Antibody variants against a bacterial HPt domain-containing protein

The surface covered by this antibody Fv was a largely helical face of a bacterial HPt domain-containing protein, where acidic and basic side chains lay among a few valines and leucines. All structures and effects on binding described here were computed, and none was measured.

Target sequence: MSKEFEIGLSLIRKVMPELEALLNAQDKLSARKMVNALFHPITASAYQIRVGSGPRKDELLKVLTPLVSQMRELSDLEALKESVRKLLEVLKDIEEELSATQEQKNV

Starting design: VH: QVQLQESGPGLVKPSETLSLTCTVSGFSPSIRRVHWVRQAPGKGLEWLGVIYQEGATRYNTPFTSRLTISVDTSKNQFSLKLSSVTAADTAVYYCARLGSLPFRHWGQGTLVTVSS VL: EIVLTQSPDFQSVTPKEKVTITCRASQSVGDFLHWYQQKPDQSPKLLIKHANTLESGIPSRFSGSGSGTDFTLTINSLEAEDAATYYCQQDDSAPYTFGQGTKLEIK

Predicted complex (target, then binder):
Amino acid sequence: MSKEFEIGLSLIRKVMPELEALLNAQDKLSARKMVNALFHPITASAYQIRVGSGPRKDELLKVLTPLVSQMRELSDLEALKESVRKLLEVLKDIEEELSATQEQKNV
Amino acid sequence: QVQLQESGPGLVKPSETLSLTCTVSGFSPSIRRVHWVRQAPGKGLEWLGVIYQEGATRYNTPFTSRLTISVDTSKNQFSLKLSSVTAADTAVYYCARLGSLPFRHWGQGTLVTVSS
Amino acid sequence: EIVLTQSPDFQSVTPKEKVTITCRASQSVGDFLHWYQQKPDQSPKLLIKHANTLESGIPSRFSGSGSGTDFTLTINSLEAEDAATYYCQQDDSAPYTFGQGTKLEIK
């Protein structure tokens, strides 16, 4: 994968605790504080992923694009949480694929 | 390498509780969301619900009062319980990972017949 | 809840011909629309993910298009093995829903 793609993933990983905490937010007011911390790192990540090359790039962008819009508007907390859940699933799939590729090279 | 396998009794009496287990193997031991889907004989697919990686559940509207989905993360086992069953609950029941690749997989399904 | 309506319910088709199946959502699902193939006594098999992305190992005669509310699955040159029931499915928001299915048979 390209350096831009790695930077994009790193930006998401740096805010992983905030993303996970957002799944437990009970209302939009408490979610707003978490979103304020997330918006710029996630937006920057989406840009780096778009200009880069890496595993599941298209799936990742299909989740990140609505996520950025939902963070900006914060009109539907459950829709925001669903986008976060999809993001975490795609990231886990990327991690598993990268681990499997590394094992093949070491064999 | 990823496998999902449904198990449970094939016959359940009306008014009793249908209980199924989905055992997941062949991938990292991290908690992953699992969906339950059913298909009545000769009919289409019906989504029942999901348990998310954080433990929250969502159920399809007709099932909110009768359906419980749970997980035992130490065993990589997911469970479905559907209470107060009728003949309308006769179906093949699947557990599945939806929306993910390359690990999007369906179990082979298990037929549950509701009959006295 | 988002209702997915497929058309047609049933089609008898000649091998080598082009087949088009449509799926209409009652409200926008963005790109979160997927297509499955199910043969008798088998589990559903993913064909197309995110409206237009072909799943690995699926023949290139299958393609998908659309976004928002109107989606199409196309089989460009039907083969005998393509006789099956086809479902669209959305995972934009819970409850996740399937179309009612389209059964294809070979003349």

Antibody residues are marked HC for the heavy chain or LC for the light chain, and unmarked residues belong to the target. Numbering runs sequentially along each chain. Each mutant was made from, and compared with, the best design so far, called the reference.

The first mutant changed LC Phe32 to Trp in CDR-L1, where the phenyl ring rested against Val63 and Lys86. It was a better predicted binder and became the reference. Tryptophan kept both contacts and added Lys62, probably because its broader ring covered more of the patch formed by the valine and the hydrocarbon stems of the lysines.

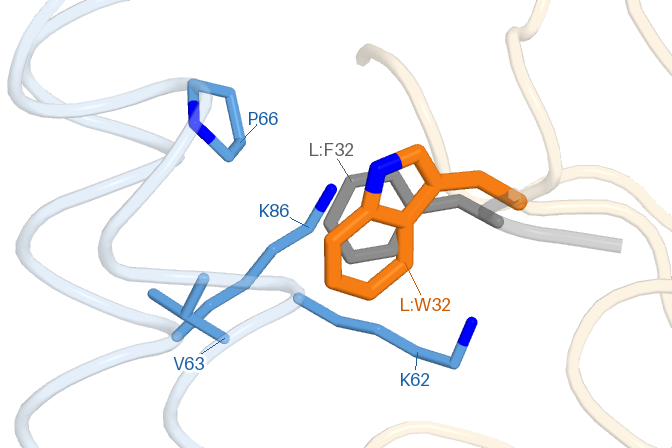
LC Phe32 to Trp beside Lys62, Val63, Pro66 and Lys86, with the old side chain gray, the new one orange and target residues blue. Each close-up shows one of several predicted models, with close polar atoms joined by dashes; the text counts only contacts that most of the models share.

Three replacements came together next: HC Arg33 to Glu in CDR-H1, with LC Asp91 to Asn and LC Asp92 to Glu in CDR-L3. In the reference, the arginine formed a salt bridge with Glu89, and both aspartates hydrogen-bonded to Lys86 through their backbones. The mutant far outperformed the reference in silico, and all three were carried forward. HC Glu33 made a backbone hydrogen bond to Glu89 despite their like charges, LC Asn91 kept the bond to Lys86, and LC Glu92 only grazed that lysine. Nearby, HC Arg32 gained a hydrogen bond to the backbone of Glu89, and HC Gln53 gained one to Lys92. The heavy-chain loops may have settled more favorably, but no single replacement could be credited.

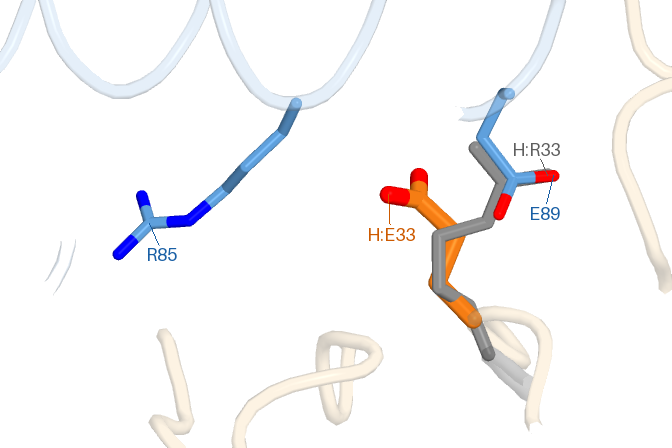
HC Arg33 to Glu, shown with Arg85 and Glu89.

HC Tyr52 to Asp altered a CDR-H2 residue that hydrogen-bonded to Glu82 and lay against Arg85. This was predicted to diminish binding greatly, and the complex could not be modelled reliably. The short aspartate presumably lost the ring's contact with the arginine while bringing negative charge near Glu82.

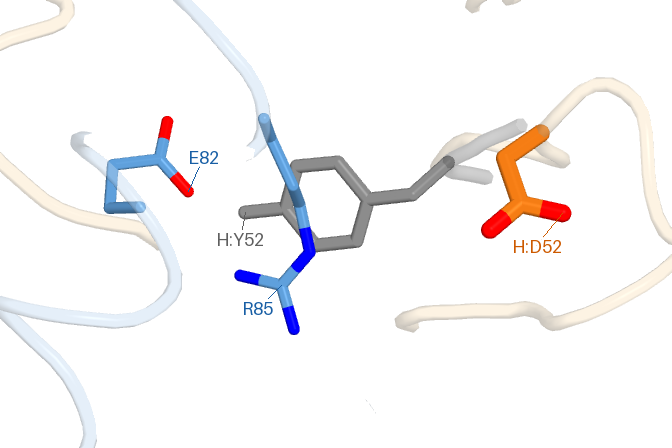
HC Tyr52 to Asp, shown with Glu82 and Arg85.

In CDR-H3, HC Ser100 to Tyr replaced a residue that hydrogen-bonded to Arg56, touched Glu59 and bonded through its backbone to Asp93. The result was a far poorer predicted binder with no dependable placement on the target. A phenol ring may have been too bulky for so closely surrounded a position.

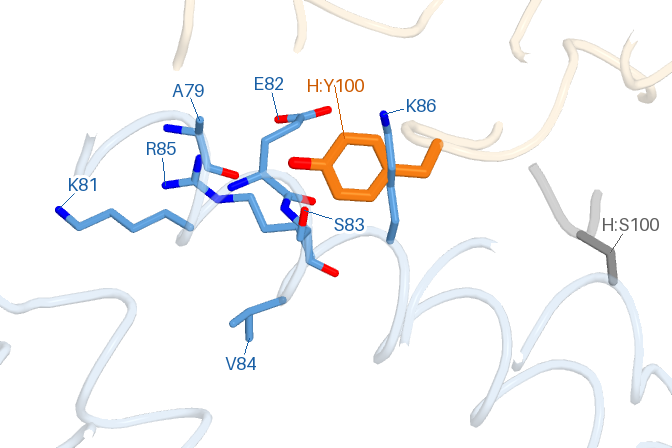
HC Ser100 to Tyr, overlaid on the reference pose, with target residues including Glu82, Arg85 and Lys86.

The neighboring replacement, HC Leu101 to Val, shortened a side chain that sat against Lys86 and Val90. It underperformed in silico by a wide margin. Valine only brushed Glu59, and the antibody shifted, losing contacts from HC Glu33 to Glu89, HC Ser100 to Glu59 and LC Trp32 to Lys62. Hydrophobic character apparently did not suffice without leucine's reach and shape.

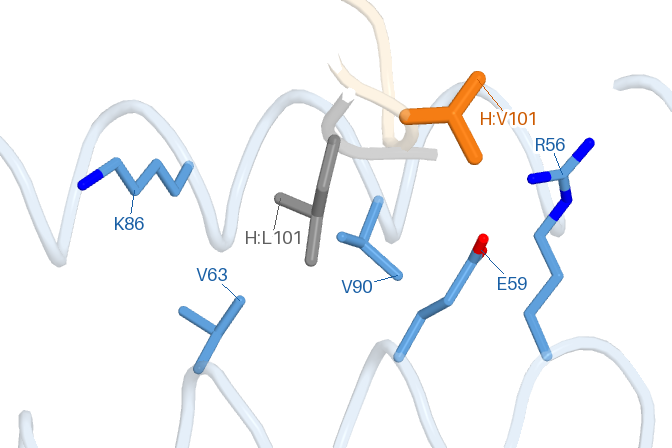
HC Leu101 to Val amid Arg56, Glu59, Val63, Lys86 and Val90.

HC Tyr52 to Val exchanged the ring that contacted Glu82 and Arg85 for a small nonpolar group. Predicted binding fell sharply. Valine still touched Arg85 but could not hydrogen-bond to Glu82, and in the altered pose HC Ile31 lost its bond to Lys92 and HC Arg32 its bonds to Glu89. This suggested that the tyrosine helped to hold the adjacent loop in position on the target.

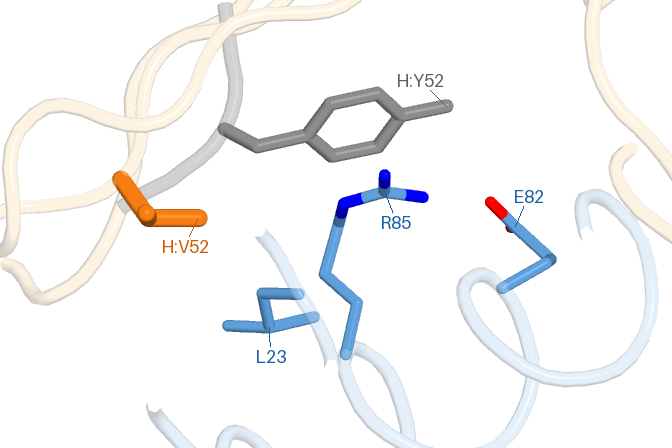
HC Tyr52 to Val, shown with Leu23, Glu82 and Arg85.

LC Thr53 to Glu introduced a charge at a CDR-L2 position that had no persistent contact with the target. This mutant was a much poorer predicted binder. The glutamate formed a salt bridge with Arg85, but in a shifted pose that lacked contacts from HC Ile31 to Lys92 and from HC Arg32 to Glu89 and Lys92. The new ion pair seemed to come at the expense of a better overall arrangement.

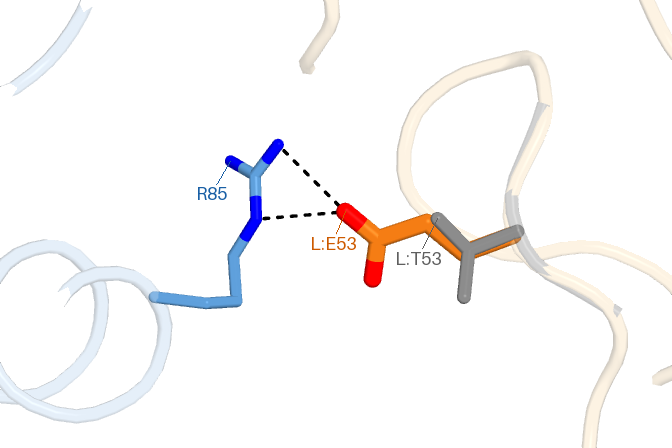
LC Thr53 to Glu beside Arg85, with the reference overlaid on the mutant's pose.

HC Gln53 to Phe, in CDR-H2, removed an amide side chain that touched Leu88 and hydrogen-bonded to Lys92. It was predicted to diminish binding severely, leaving the antibody's position uncertain. Although phenylalanine might have suited the leucine, its rigid ring could not supply the same hydrogen bond and may not have fitted.

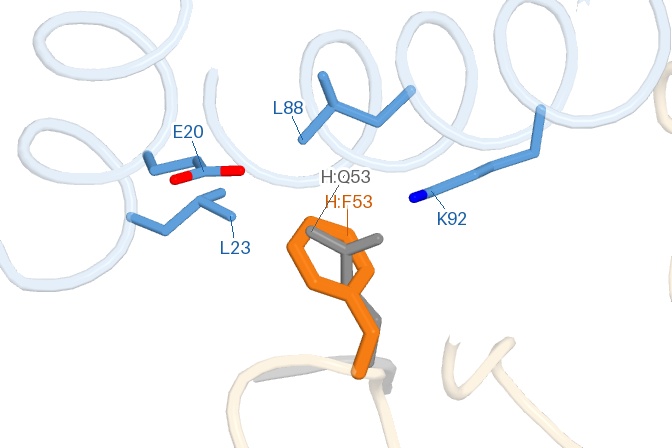
HC Gln53 to Phe amid Glu20, Leu23, Leu88 and Lys92.

Another mutant combined HC Arg32 to Val, HC Tyr52 to Gln and LC Asp31 to Glu. The arginine had formed salt bridges with Glu89, Asp93 and Glu96 and leaned on Lys92, the tyrosine had engaged Glu82 and Arg85, and the aspartate had paired with Lys62. The combination greatly underperformed in silico and gave no trustworthy model. Removing a positive charge from the acidic cluster was a plausible cause, though its effect could not be separated from the others.

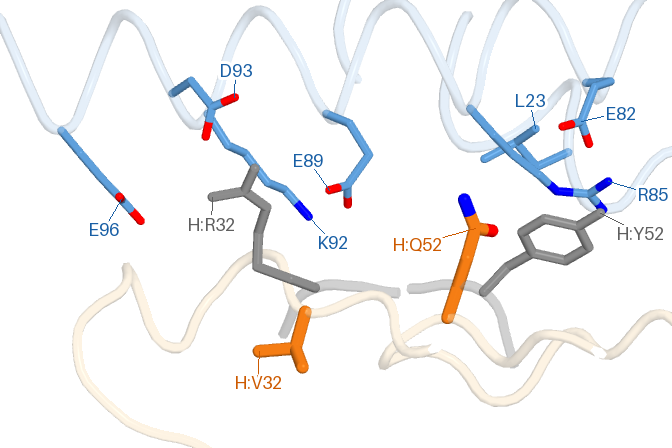
HC Tyr52 to Gln and HC Arg32 to Val, overlaid on the reference pose, near Glu82, Arg85, Glu89, Asp93 and Glu96.

HC Tyr52 to Glu was then combined with HC Leu98 to Gly and LC Asn91 to Leu. Besides the tyrosine's contacts with Glu82 and Arg85, these involved the leucine's marginal contact with Glu89 and the asparagine's backbone bond to Lys86. A far poorer predicted binder resulted, with no settled pose. Repulsion from Glu82, a more flexible CDR-H3 and the loss of a polar group in CDR-L3 could each have contributed.

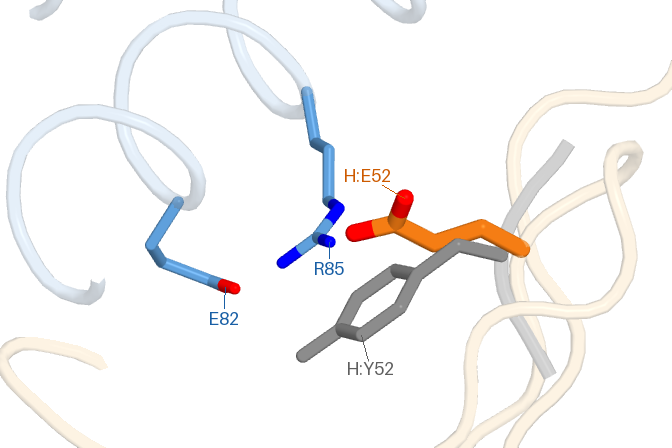
HC Tyr52 to Glu, overlaid on the reference pose, with Glu82 and Arg85.

The next set comprised HC Ser28 to Tyr, LC Trp32 to Gln and LC Asn91 to Glu. The serine had hydrogen-bonded to Glu96, the tryptophan had covered Lys62, Val63 and Lys86, and the asparagine's backbone had bonded to Lys86. Together the replacements were predicted to diminish binding greatly, and no reliable contacts could be assigned. Loss of the aromatic surface may have mattered, but it was not tested alone in this mutant.

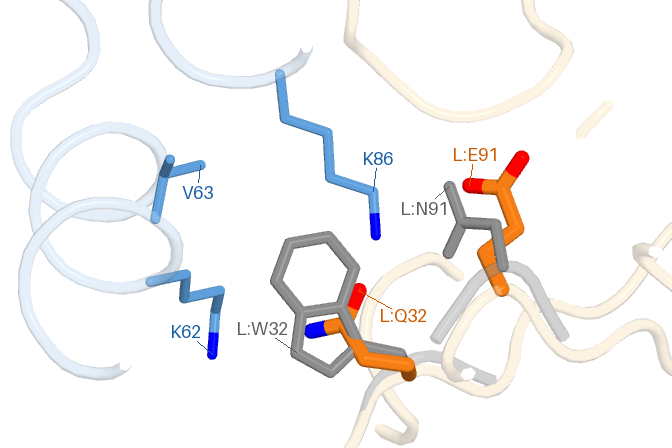
LC Trp32 to Gln and LC Asn91 to Glu, overlaid on the reference pose, with Lys62, Val63 and Lys86.

LC Trp32 to Phe restored the starting residue at the position spanning Lys62, Val63 and Lys86. The mutant fell far below the reference in silico and could not be placed with confidence. This agreed with the earlier preference for the larger ring, while the greater size of the effect suggested that the interface had come to depend on it more.

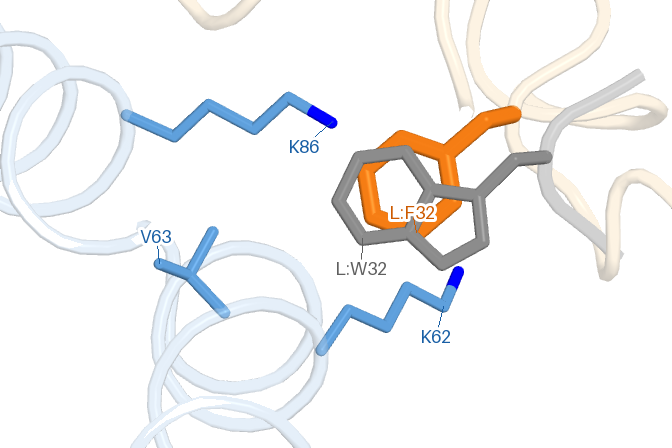
LC Trp32 to Phe, shown with Lys62, Val63 and Lys86.

HC Ile31 to Trp enlarged a CDR-H1 residue whose backbone hydrogen-bonded to Lys92. It gave a poorer predicted binder. Tryptophan retained that bond and also pressed against Lys92 and Glu95, so the contacts did not explain the decline.

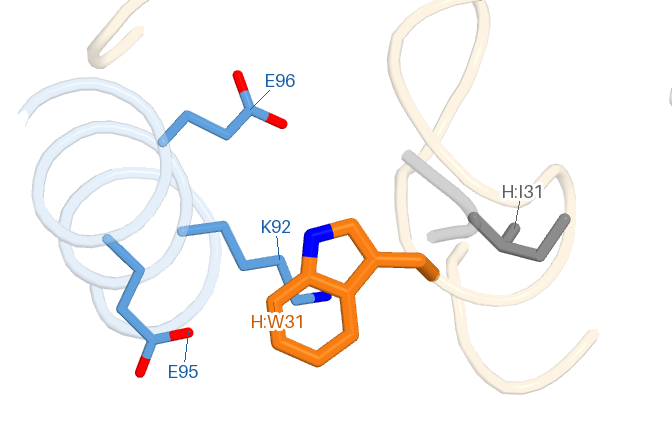
HC Ile31 to Trp beside Lys92, Glu95 and Glu96.

In the same loop, HC Phe27 to Tyr added a hydroxyl to a ring that scarcely reached Glu96. The mutant underperformed heavily in silico. Tyrosine made no lasting target contact, and HC Ile31 lost its bond to Lys92. HC Arg32 exchanged its bonds to Glu89 for contacts with Glu20 and Leu88, while HC Arg97 paired with Glu89. The phenylalanine may therefore have served mainly to support the shape of CDR-H1.

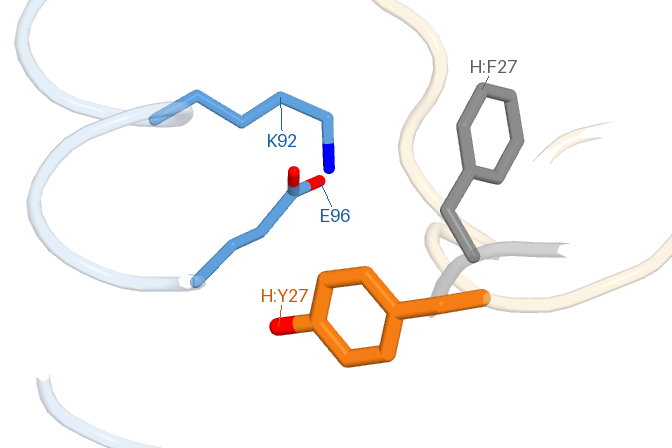
HC Phe27 to Tyr, shown with Lys92 and Glu96.

HC Tyr52 to Ile put a branched aliphatic group where the phenol had met Glu82 and Arg85. It was a much poorer predicted binder, and its pose remained unresolved. As aspartate and valine had fared similarly, the site probably favored tyrosine's length, flat ring and hydroxyl over simple polarity or hydrophobicity.

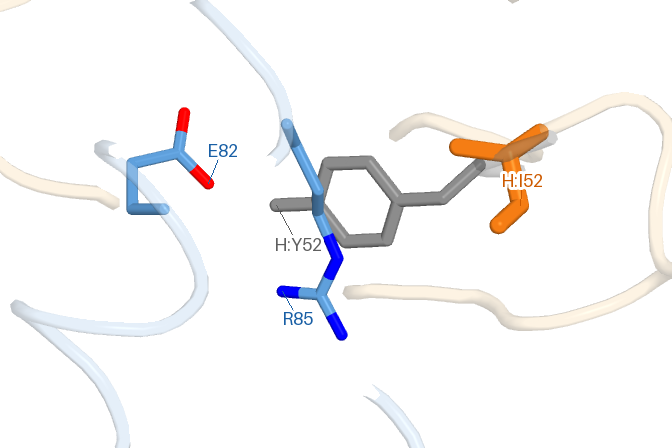
HC Tyr52 to Ile, overlaid on the reference pose, with Glu82 and Arg85.

HC Ile31 to Ser placed a small polar side chain on the residue whose backbone bonded to Lys92. The replacement was predicted to boost binding, and this mutant became the reference. Serine rested against Lys92, while HC Arg32 gained a hydrogen bond to that lysine's backbone and closer contact with Asp93. Hydrogen bonds from HC Gln53 to Lys92 and LC Tyr96 to Glu82 were lost. A smaller residue may have let the arginine seat more fully, consistent with the order of serine, isoleucine and tryptophan here.

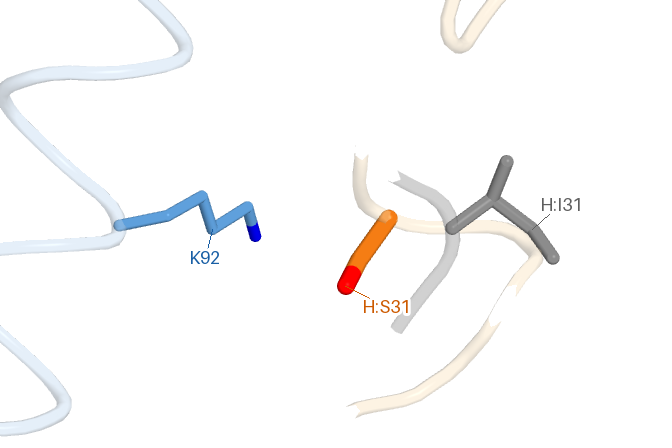
HC Ile31 to Ser beside Lys92.

HC Ser100 to Trp changed the serine that now touched Arg56 and Glu59, with hydrogen bonds to Arg56 and, through its backbone, Asp93. This mutant underperformed the new reference by a large margin in silico. Tryptophan lay against Glu59 and Val90 and kept the backbone bond, but it lost Arg56. HC Ser31 also parted from Lys92, and HC Leu98 from Glu89. As with tyrosine, a large ring probably disturbed the surrounding fit.

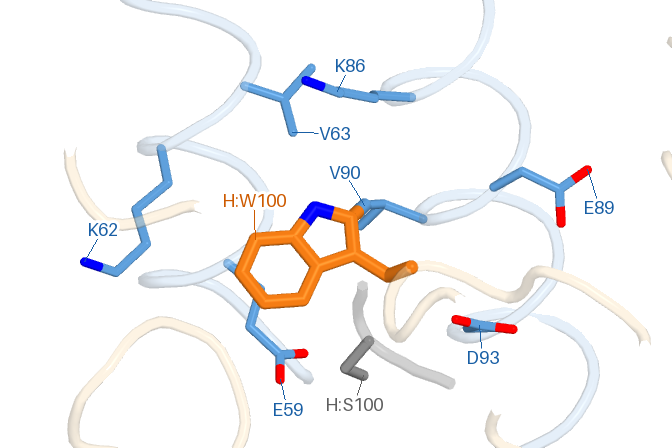
HC Ser100 to Trp among target residues including Glu59, Glu89, Val90 and Asp93.

The best design overall carried HC Ile31 to Ser, HC Arg33 to Glu, LC Phe32 to Trp, LC Asp91 to Asn and LC Asp92 to Glu. It was a far better predicted binder than the starting design, and its interface was modelled with confidence.

Final design: VH: QVQLQESGPGLVKPSETLSLTCTVSGFSPSSREVHWVRQAPGKGLEWLGVIYQEGATRYNTPFTSRLTISVDTSKNQFSLKLSSVTAADTAVYYCARLGSLPFRHWGQGTLVTVSS VL: EIVLTQSPDFQSVTPKEKVTITCRASQSVGDWLHWYQQKPDQSPKLLIKHANTLESGIPSRFSGSGSGTDFTLTINSLEAEDAATYYCQQNESAPYTFGQGTKLEIK

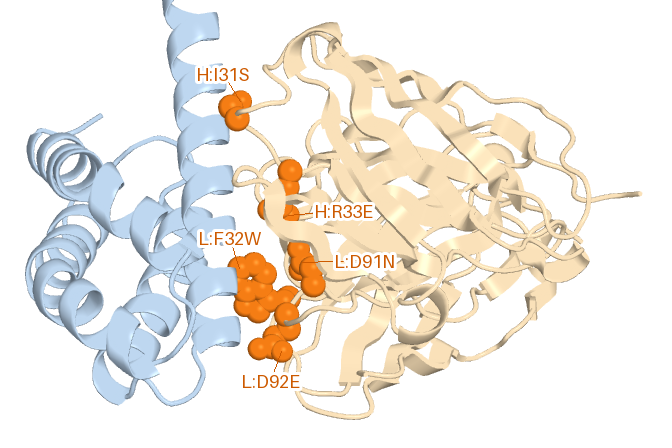
The whole final complex, with the target pale blue, the antibody pale orange and side chains that differ from the start as orange spheres.

The predictions favored a binder that matched the target's charged patches. HC Arg32 and HC Arg97 faced the acidic run of Glu89, Asp93 and Glu96, while HC Glu54 paired with Arg85 and LC Asp31 with Lys62, although none of these was varied alone. Single replacements supported tryptophan at LC 32 over Lys62, Val63 and Lys86, tyrosine at HC 52 against Arg85, and leucine at HC 101 reaching Val90. Small polar serines were preferred at HC 31 and HC 100, whereas HC Glu33, LC Asn91 and LC Glu92 were supported only as a group.

The predictions disfavored shrinking the aromatic and leucine anchors, placing large rings at HC 31, HC 53 or HC 100, adding a hydroxyl to HC Phe27, and introducing glutamate at LC 53. Above all, they favored keeping CDR-H1 seated along the helix from Glu89 to Glu96, and a new local contact did not by itself improve predicted binding.